# A helical minibinder against bacterial single-stranded DNA-binding protein

Target sequence: MVALNKVLMAGNLADDPELRATSGGAMVCEFTVALNRSYRSKQSEERVEEVAFVDVVAWGRTAEVSAEYLKKGRAVLVEGRLTQSRWESPEGKKMSRLRVTAESVQFMSPARATGADPEGGPAEGELPFAGRKLRGPGEGQGEE

Starting binder sequence: GYSEKLKELIEQYYPLKEVYNKYKAEAAKETDPELKALLEEMLASIEKQLAAMEKAIENGGKGMTDQELYDLAEMAAYLKEEFELKYENKIQQ

The two are predicted to dock like this:
């Protein structure tokens, strides 16, 4: 049986992340990534813009780090897998949806041709922009 | 009586318990000290999770919100999958 389930995506947080603990003490963090796509239609020659909102769940240390460094609008690279979330509606109907379970979350920096290391902060060598100003998605979003 | 979230918790409990028992037996037979240590560390995490689930199931989820029951069940599903992935990756090396 063939089984491959990998997701790699980069986008911007739609809202601040939500962090909470399970009763067993494990951390869970939920956030939504906006994936923008822009292209020129061959028929109309007009620029078409599309957005997909993808829900992400992170567990344990990944949850803690995500909640600490992510804010609405922050650029993020997520590697993970699709998982199916199931629940029952108040009317008793069985519901389901897909989410991405994060295996890796990397915080992206604005493009910059400096070569300078990030200033201060723990593990910022692996997290490029803890404590830096972002040239946020609103400033550069229209270029793609 | 059970809530729908408590039923989902019970449904996640038994598969995780089965994984725990299987790999506890594997750890007992393992002779590579690095792999044995990895198995024991991962089993300790699952054991802690199972204990929390057992407590919730035993008291019928009393004092827990639907979100808390849901998160507890979802953590079980995550641990089962994560453990199998980590163990499979290690034995391929």
């Amino acid at each position: 049986m063939v089984a491959l389930n990998k997701v790699l995506m980069a986008g911007n947080l739609a809202d601040d992340p939500e962090l909470r603990a399970t009763s067993g003490g494990a951390m869970v963090c939920e956030f939504t990534v906006a994936l923008n796509r822009s292209y020129r239609s061959k028929q109309s020659e007009e620029r078409v813009e599309e957005v997909a909102f993808v829900d992400v769940v992170a567990w344990g240390r990944t949850a803690e780090v995500s909640a600490e460094y992510l804010k609405k609008g922050r650029a993020v690279l997520v590697e993970g897998r699709l998982t199916q979330s199931r629940w029952e509606s108040p009317e008793g109907k069985k519901m389901s949806r897909l989410r991405v379970t994060a295996e890796s979350v990397q915080f992206m920096s604005p493009a910059r041709a400096t070569g300078a290391d990030p200033e201060g902060g723990p593990a910022e060598g692996e997290l490029p922009f803890a404590g830096r100003k972002l040239r946020g998605p609103g400033e550069g979003q229209g270029e793609e | 009586g059970y809530s729908e979230k408590l039923k989902e918790l019970i449904e996640q409990y038994y598969p995780l318990k089965e994984v725990y028992n299987k790999y506890k037996a594997e750890a007992a037979k393992e002779t590579d000290p690095e792999l044995k240590a990895l198995l024991e560390e991962m089993l300790a995490s699952i054991e802690k999770q199972l204990a929390a689930m057992e407590k919730a199931i035993e008291n019928g989820g009393k004092g827990m919100t639907d979100q808390e029951l849901y998160d507890l069940a979802e953590m079980a599903a995550y641990l089962k999958e994560e453990f199998e992935l980590k163990y499979e990756n290690k034995i391929q090396q």

The target was a bacterial single-stranded DNA-binding protein, and the binder a 93-residue minibinder. The site lay mainly on the target's β-strands, which presented the basic residues Arg20, Arg81 and Arg99 and the aromatic residues Trp59 and Trp87, with Ser23, Gly24, Gly60 and Pro90 in adjoining loops. The binder met this surface chiefly through helix 3.

All structures were predicted, and all changes in binding were computed from them rather than measured. Each variant was made by substitution in the running best, initially the starting binder.

## 1. E81D

Relative to the running best, predicted binding was essentially unchanged by E81D. Glu81, on binder helix 3, had formed a salt bridge with target Arg81. The shorter aspartate hardly reached that arginine, but the binder's neighbouring Glu82 took up a salt bridge with it, which probably compensated. The substitution was not kept.

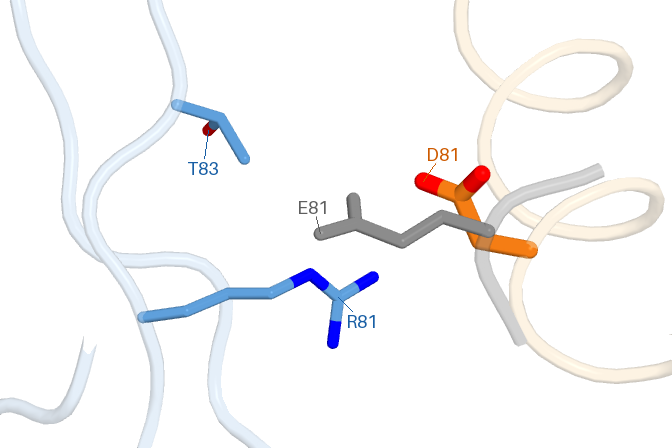
E81D beside target Arg81 and Thr83, with the old side chain in gray, the new one in orange and target residues in blue. Throughout, dashed lines are the polar contacts of just the one model drawn; a bond that most other predictions lack is treated as absent in the text.

## 2. D71K+E81Y

The effect of D71K+E81Y was a large reduction in modelled target engagement. Asp71 and Glu81, both on binder helix 3, had formed salt bridges with target Arg20 and Arg81, respectively. The variant could not be placed reliably on the target. Losing both acids, and bringing a lysine toward an arginine, offered a likely explanation.

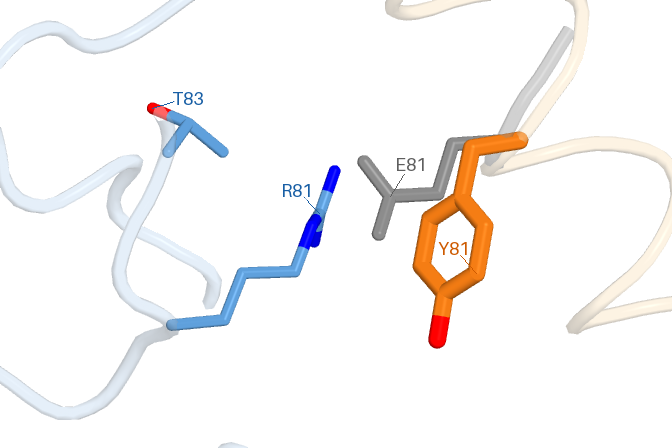
E81Y near target Arg81 and Thr83, with the variant laid onto the earlier design's pose.

## 3. A52R+M75R

The A52R+M75R variant was predicted to associate far less readily than the running best. Ala52 on binder helix 2 had only grazed target Gly24, whereas Met75 on helix 3 had rested against target Ala26 and Trp59. No dependable binding geometry emerged. Two added positive charges, one at a nonpolar contact, may have suited this arginine-rich surface poorly.

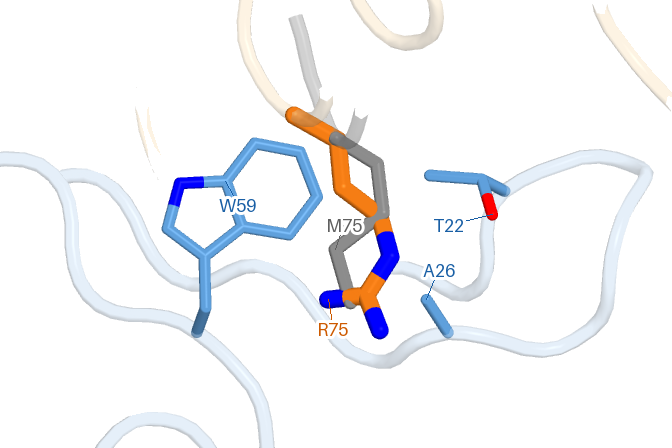
M75R with target Thr22, Ala26 and Trp59.

## 4. E8D+E74F

With E8D+E74F, predicted binding deteriorated sharply. Glu8 on binder helix 1 had lightly touched target Arg86, Trp87 and Glu88, while Glu74 on helix 3 had lain against target Trp59 and paired with Arg99. The new interface was uncertain. Phenylalanine cannot form a salt bridge, making position 74 the likelier cause, although it was not tested alone.

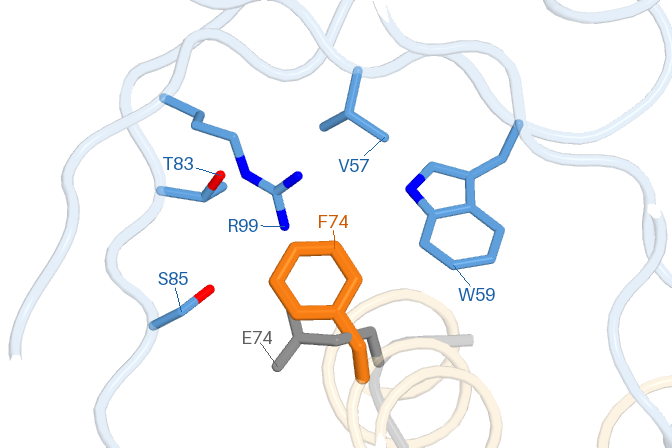
E74F among target Trp59, Ser85 and Arg99.

## 5. M64V

M64V reduced computed target engagement relative to the running best. Met64 sat in a binder loop and made only marginal contact with target Ser23. With the shorter, branched valine, the binder's placement became doubtful. So small an original contact did not explain the loss.

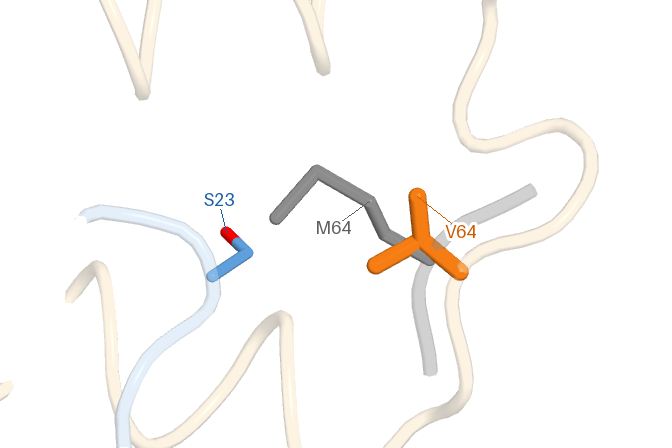
M64V beside target Ser23.

## 6. D71E+E81K

The D71E+E81K variant was expected to associate much less readily than the running best. On binder helix 3, it lengthened the acid paired with target Arg20 and reversed the charge facing target Arg81. No trustworthy complex was obtained. Repulsion at position 81 was plausible, but altered salt-bridge geometry at position 71 could also have contributed.

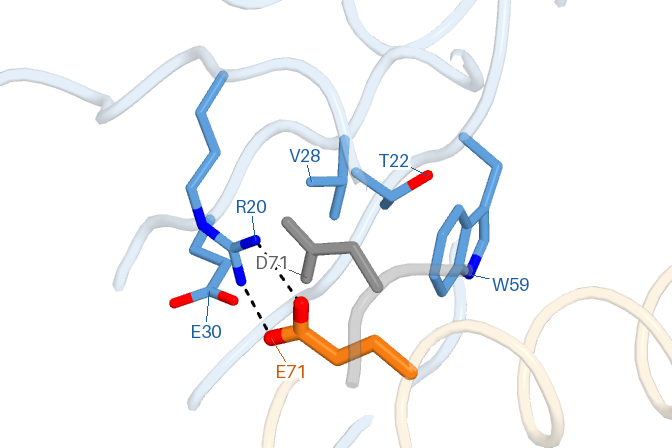
D71E with target Arg20, Thr22 and Glu30.

## 7. Q67P

Relative to the running best, modelled binding deteriorated with Q67P. Gln67, early in binder helix 3, had leaned against target Arg20, and the proline's contacts could not be established. Proline lacks both glutamine's reach and a backbone amide hydrogen, so it may have removed the contact or disturbed the helix.

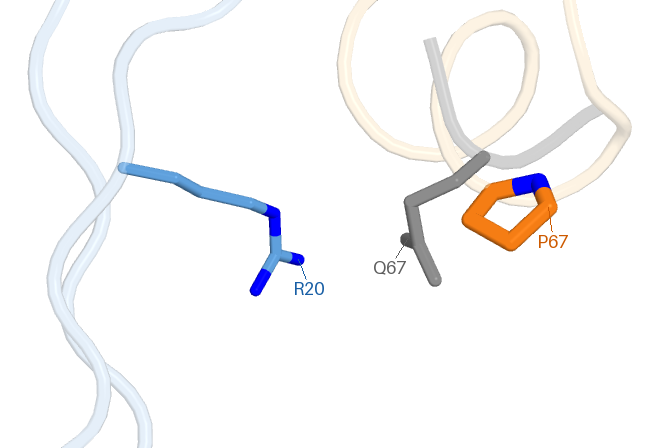
Q67P beside target Arg20.

## 8. Y70N+Y78Q

Y70N+Y78Q greatly reduced predicted target engagement. On binder helix 3, Tyr70 had hydrogen-bonded to target Ser85, and Tyr78 had covered target Trp59 and Thr101. The variant found no well-defined position. Small polar amides probably could not replace the broad aromatic surface, though the cost could not be divided between the two substitutions.

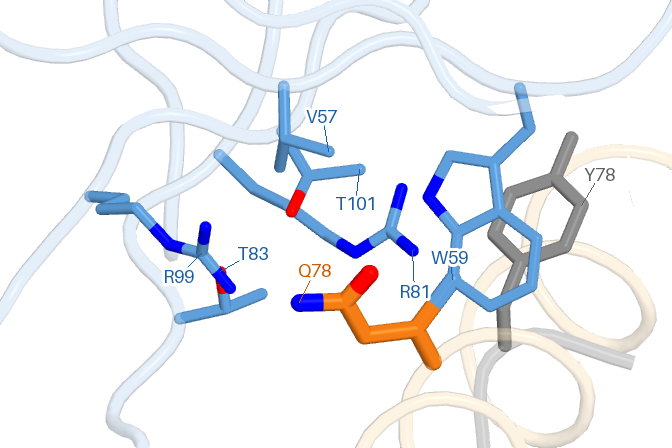
Y78Q among target Trp59, Arg81 and Thr101.

## 9. E4Q+E74R

The E4Q+E74R variant was computed to associate far less readily than the running best. Glu4 on binder helix 1 had touched the like-charged target Glu88, so neutralizing it might have relieved repulsion. However, the second substitution replaced the acidic partner of target Arg99 with another arginine. This presumably outweighed any relief, although the modelled complex was too uncertain to show it.

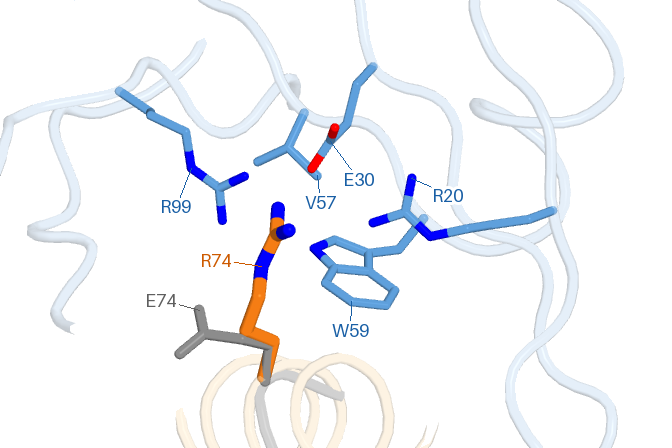
E74R near target Trp59 and Arg99, with the variant superimposed on the earlier design's pose.

## 10. E81A+L85Y

With E81A+L85Y, predicted binding fell far below that of the running best. Both positions on binder helix 3 faced target Arg81, which Glu81 had held in a salt bridge and Leu85 had merely brushed. The new contacts were unresolved. Alanine removed the charge, and the bulkier tyrosine either failed to compensate or added its own penalty.

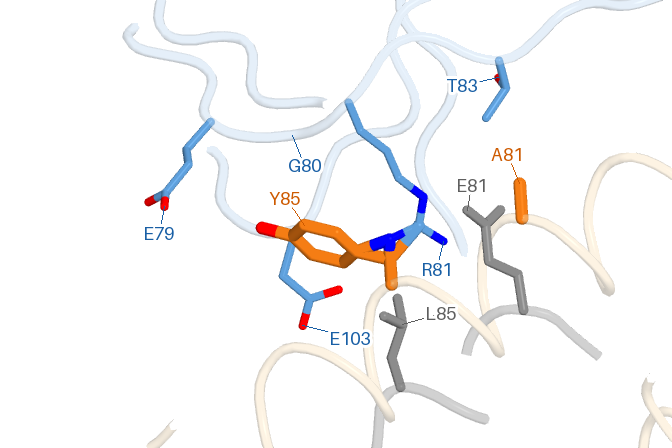
E81A+L85Y with target Glu79, Arg81 and Glu103.

## 11. D71L+L72M

The effect of D71L+L72M on modelled engagement was a steep decline. On binder helix 3, Asp71 had paired with target Arg20, while Leu72 had skimmed target Thr22, Ser23 and Gly24. The variant had no reliable orientation. Leucine resembles aspartate in shape but has no charge, which suggested that the missing carboxylate mattered, without excluding an effect at position 72.

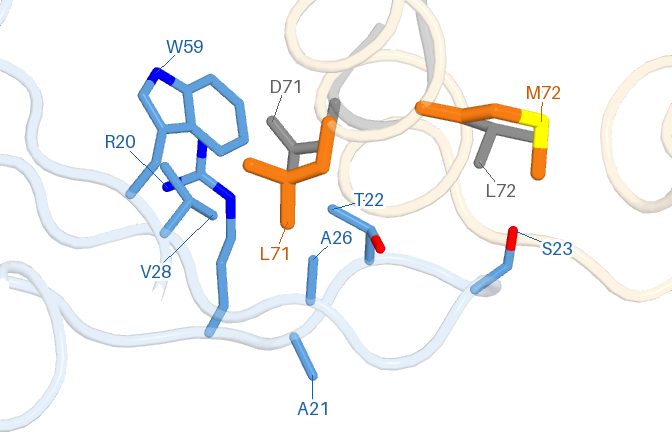
D71L+L72M near target Arg20, Thr22 and Ser23, overlaid on the earlier design's pose.

## 12. E82L

The E82L variant was predicted to associate much less readily than the running best. Glu82 on binder helix 3 had made no persistent contact with the target, and the leucine variant could not be positioned with confidence. The contacts left this result unexplained, although the loss of negative charge near a basic surface was one possibility.

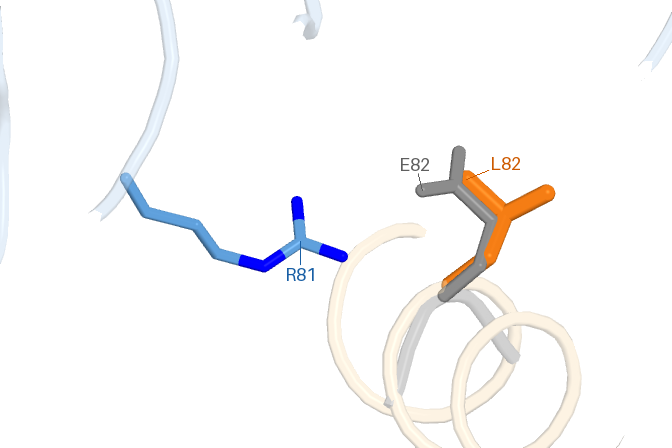
E82L and target Arg81, with the variant laid onto the earlier design's pose.

## 13. E81S

Relative to the running best, computed binding deteriorated with E81S. Serine is short and neutral, and could not reproduce the salt bridge from binder helix 3 to target Arg81. The resulting interface was uncertain. Since the shortened but still acidic Asp81 had been tolerated, charge appeared to matter more than length here.

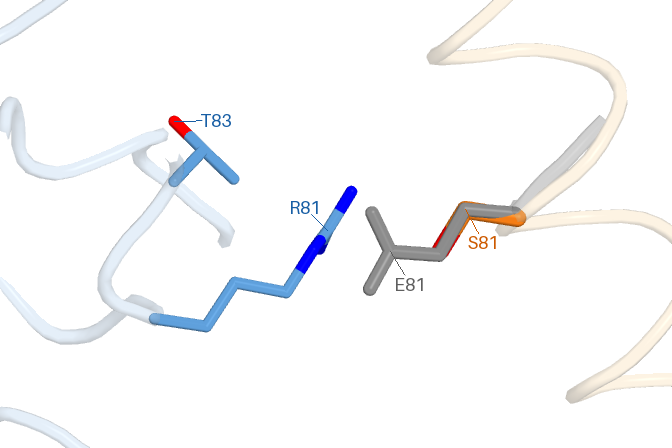
E81S near target Arg81 and Thr83, superimposed on the earlier design's pose.

## 14. Y70M

Y70M improved predicted target engagement. On binder helix 3, Tyr70 had hydrogen-bonded to target Ser85, whereas Met70 only grazed target Trp87. The binder's Glu74 now formed a hydrogen bond to that serine. The flexible methionine may thus have let a neighbour satisfy the hydroxyl while itself offering nonpolar surface to the tryptophan. This variant became the running best.

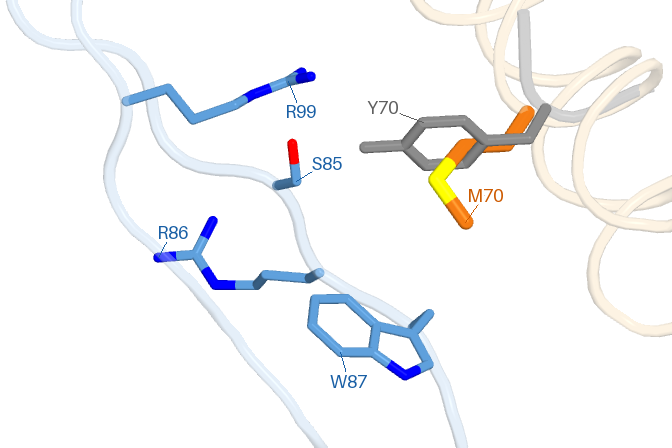
Y70M with target Ser85, Trp87 and Arg99.

## 15. L72F+E81K

The L72F+E81K variant was expected to associate less readily than the new running best. On binder helix 3, Phe72 settled against target Gly24, which leucine had scarcely touched, and binder Glu68 gained contact with target Ser23. Lys81 still lay against target Arg81 but formed no salt bridge, and binder Glu4 lost contact with target Glu88. The added packing apparently did not offset the charge reversal, and neither substitution was kept.

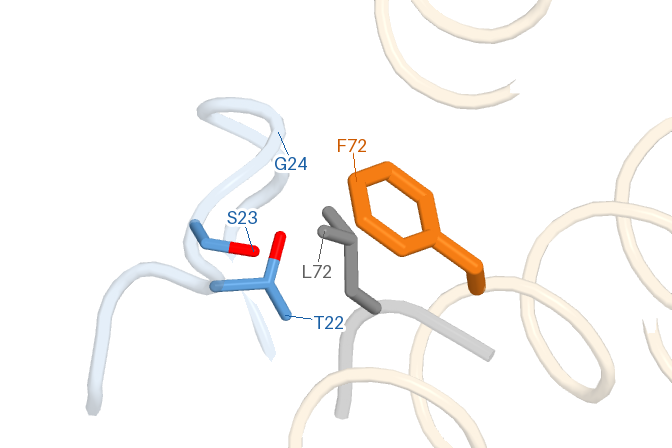
L72F beside target Thr22, Ser23 and Gly24.

## 16. E74A+M75K

With E74A+M75K, modelled binding deteriorated severely. Glu74 on binder helix 3 had by now combined packing against target Trp59, a hydrogen bond to Ser85 and a salt bridge with Arg99. Alanine could supply neither polar interaction, while Lys75 put a charge where methionine had met target Ala26 and Trp59. No credible arrangement was found, and either substitution could have been responsible.

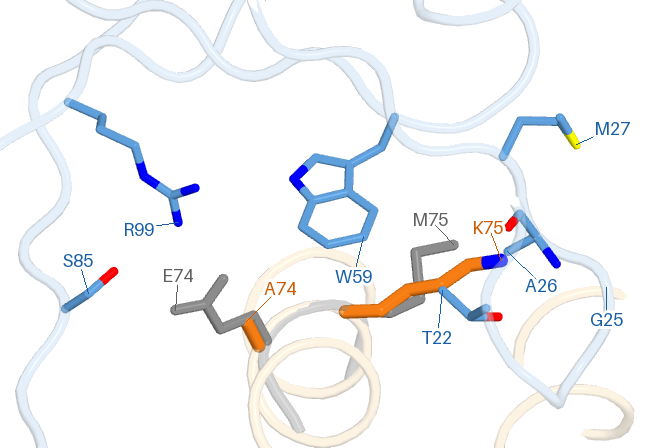
E74A+M75K near target Ala26, Trp59, Ser85 and Arg99, overlaid on the earlier design's pose.

## 17. K5Y+Y78I

K5Y+Y78I reduced computed engagement relative to the running best. On binder helix 1, Tyr5 preserved lysine's packing against target Trp87 and added a hydrogen bond to it. On helix 3, Ile78 retained tyrosine's contact with target Trp59 but not Thr101, and binder Glu81 ceased to pack against target Arg81. Removing the broad ring at position 78 may have cost more than the new hydrogen bond returned.

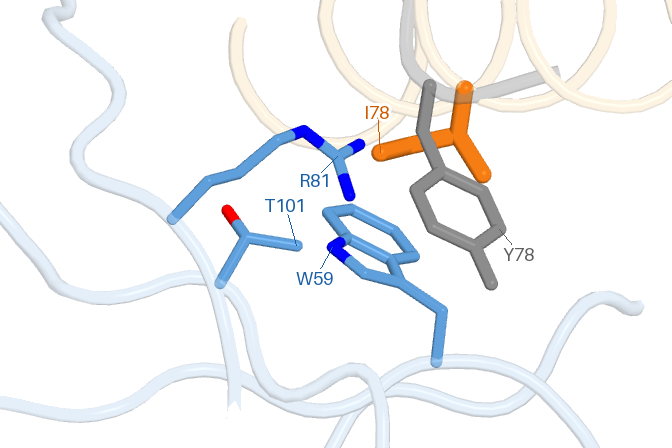
Y78I with target Trp59, Arg81 and Thr101.

## 18. E8Q+M75A

The E8Q+M75A variant was predicted to associate more readily than the running best. On binder helix 1, Glu8 had lacked a stable contact, whereas Gln8 lightly touched target Arg86. On helix 3, Ala75 kept methionine's contact with target Trp59 but gave up Ala26. Binder Lys48 gained packing against target Gly24, while binder Tyr78 and Glu81 lost theirs against target Thr101 and Arg81, respectively.

The smaller residue may have let the binder settle differently, but neither substitution was isolated. Both were carried forward with Y70M.

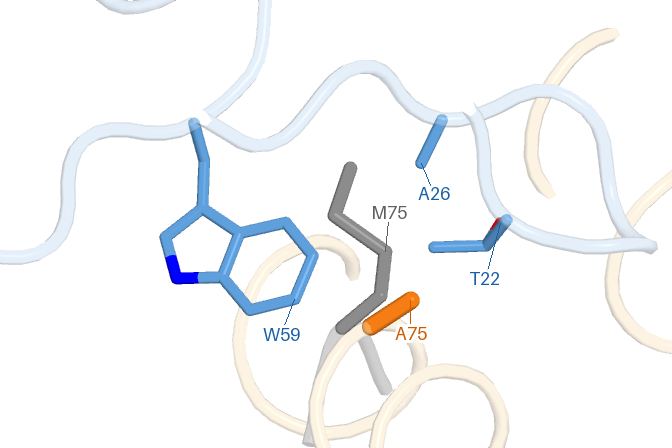
M75A with target Thr22, Ala26 and Trp59.

## 19. K5L+D66I

Relative to the running best, predicted binding improved with K5L+D66I. In that design, Lys5 on binder helix 1 had only brushed target Glu88, and Asp66 on helix 3 had no consistent partner. Leu5 and Ile66 both packed against target Trp87, and Ile66 also reached target Pro90. The gain probably came from this hydrophobic cluster around the indole ring, though each residue's share was unknown. Both substitutions were kept.

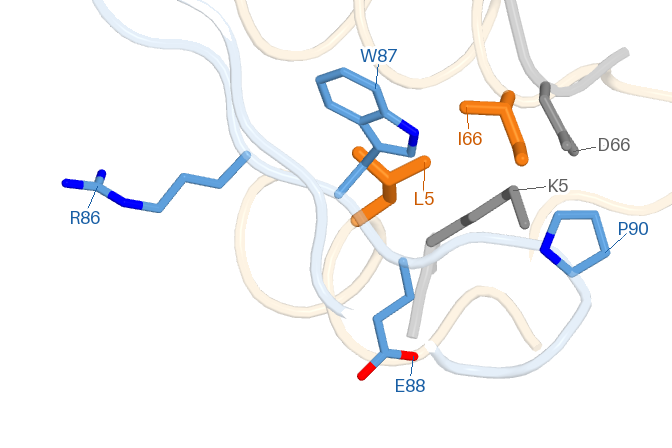
K5L+D66I with target Trp87, Glu88 and Pro90.

## The resulting design

The overall best design carried K5L+E8Q+D66I+Y70M+M75A and was predicted to bind far better than the starting binder. In its confidently modelled interface, binder Met70 joined Leu5 and Ile66 against target Trp87, and binder Gln8 hydrogen-bonded to the backbone of target Arg86.

Final binder sequence: GYSELLKQLIEQYYPLKEVYNKYKAEAAKETDPELKALLEEMLASIEKQLAAMEKAIENGGKGMTIQELMDLAEAAAYLKEEFELKYENKIQQ

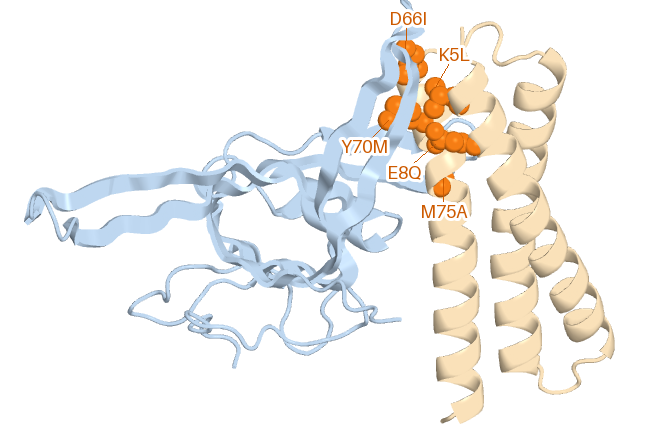
The whole final complex, with the target in pale blue, the binder in pale orange and side chains that differ from the start as orange spheres.

## What the target wanted from a binder

The predictions favored a row of acids on binder helix 3, with Asp71, Glu74 and Glu81 facing target Arg20, Arg99 and Arg81, respectively. The evidence was most direct at position 81, where aspartate was tolerated and serine was not. Positions 71 and 74 were changed only alongside other substitutions.

They also favored nonpolar cover for both target tryptophans. Binder Leu5, Ile66 and Met70 gathered around Trp87, while the binder's small Ala75 and aromatic Tyr78 joined Glu74 against Trp59. At the margins, binder Gln8, Lys48 and Gln67 met target Arg86, Gly24 and Arg20.

The predictions disfavored variants that removed the interface acids or the neighbouring Glu82, introduced positive charge at binder positions 71, 74, 75 or 81, or replaced the ring of Tyr78. Proline at position 67 and valine at position 64 also weakened modelled binding.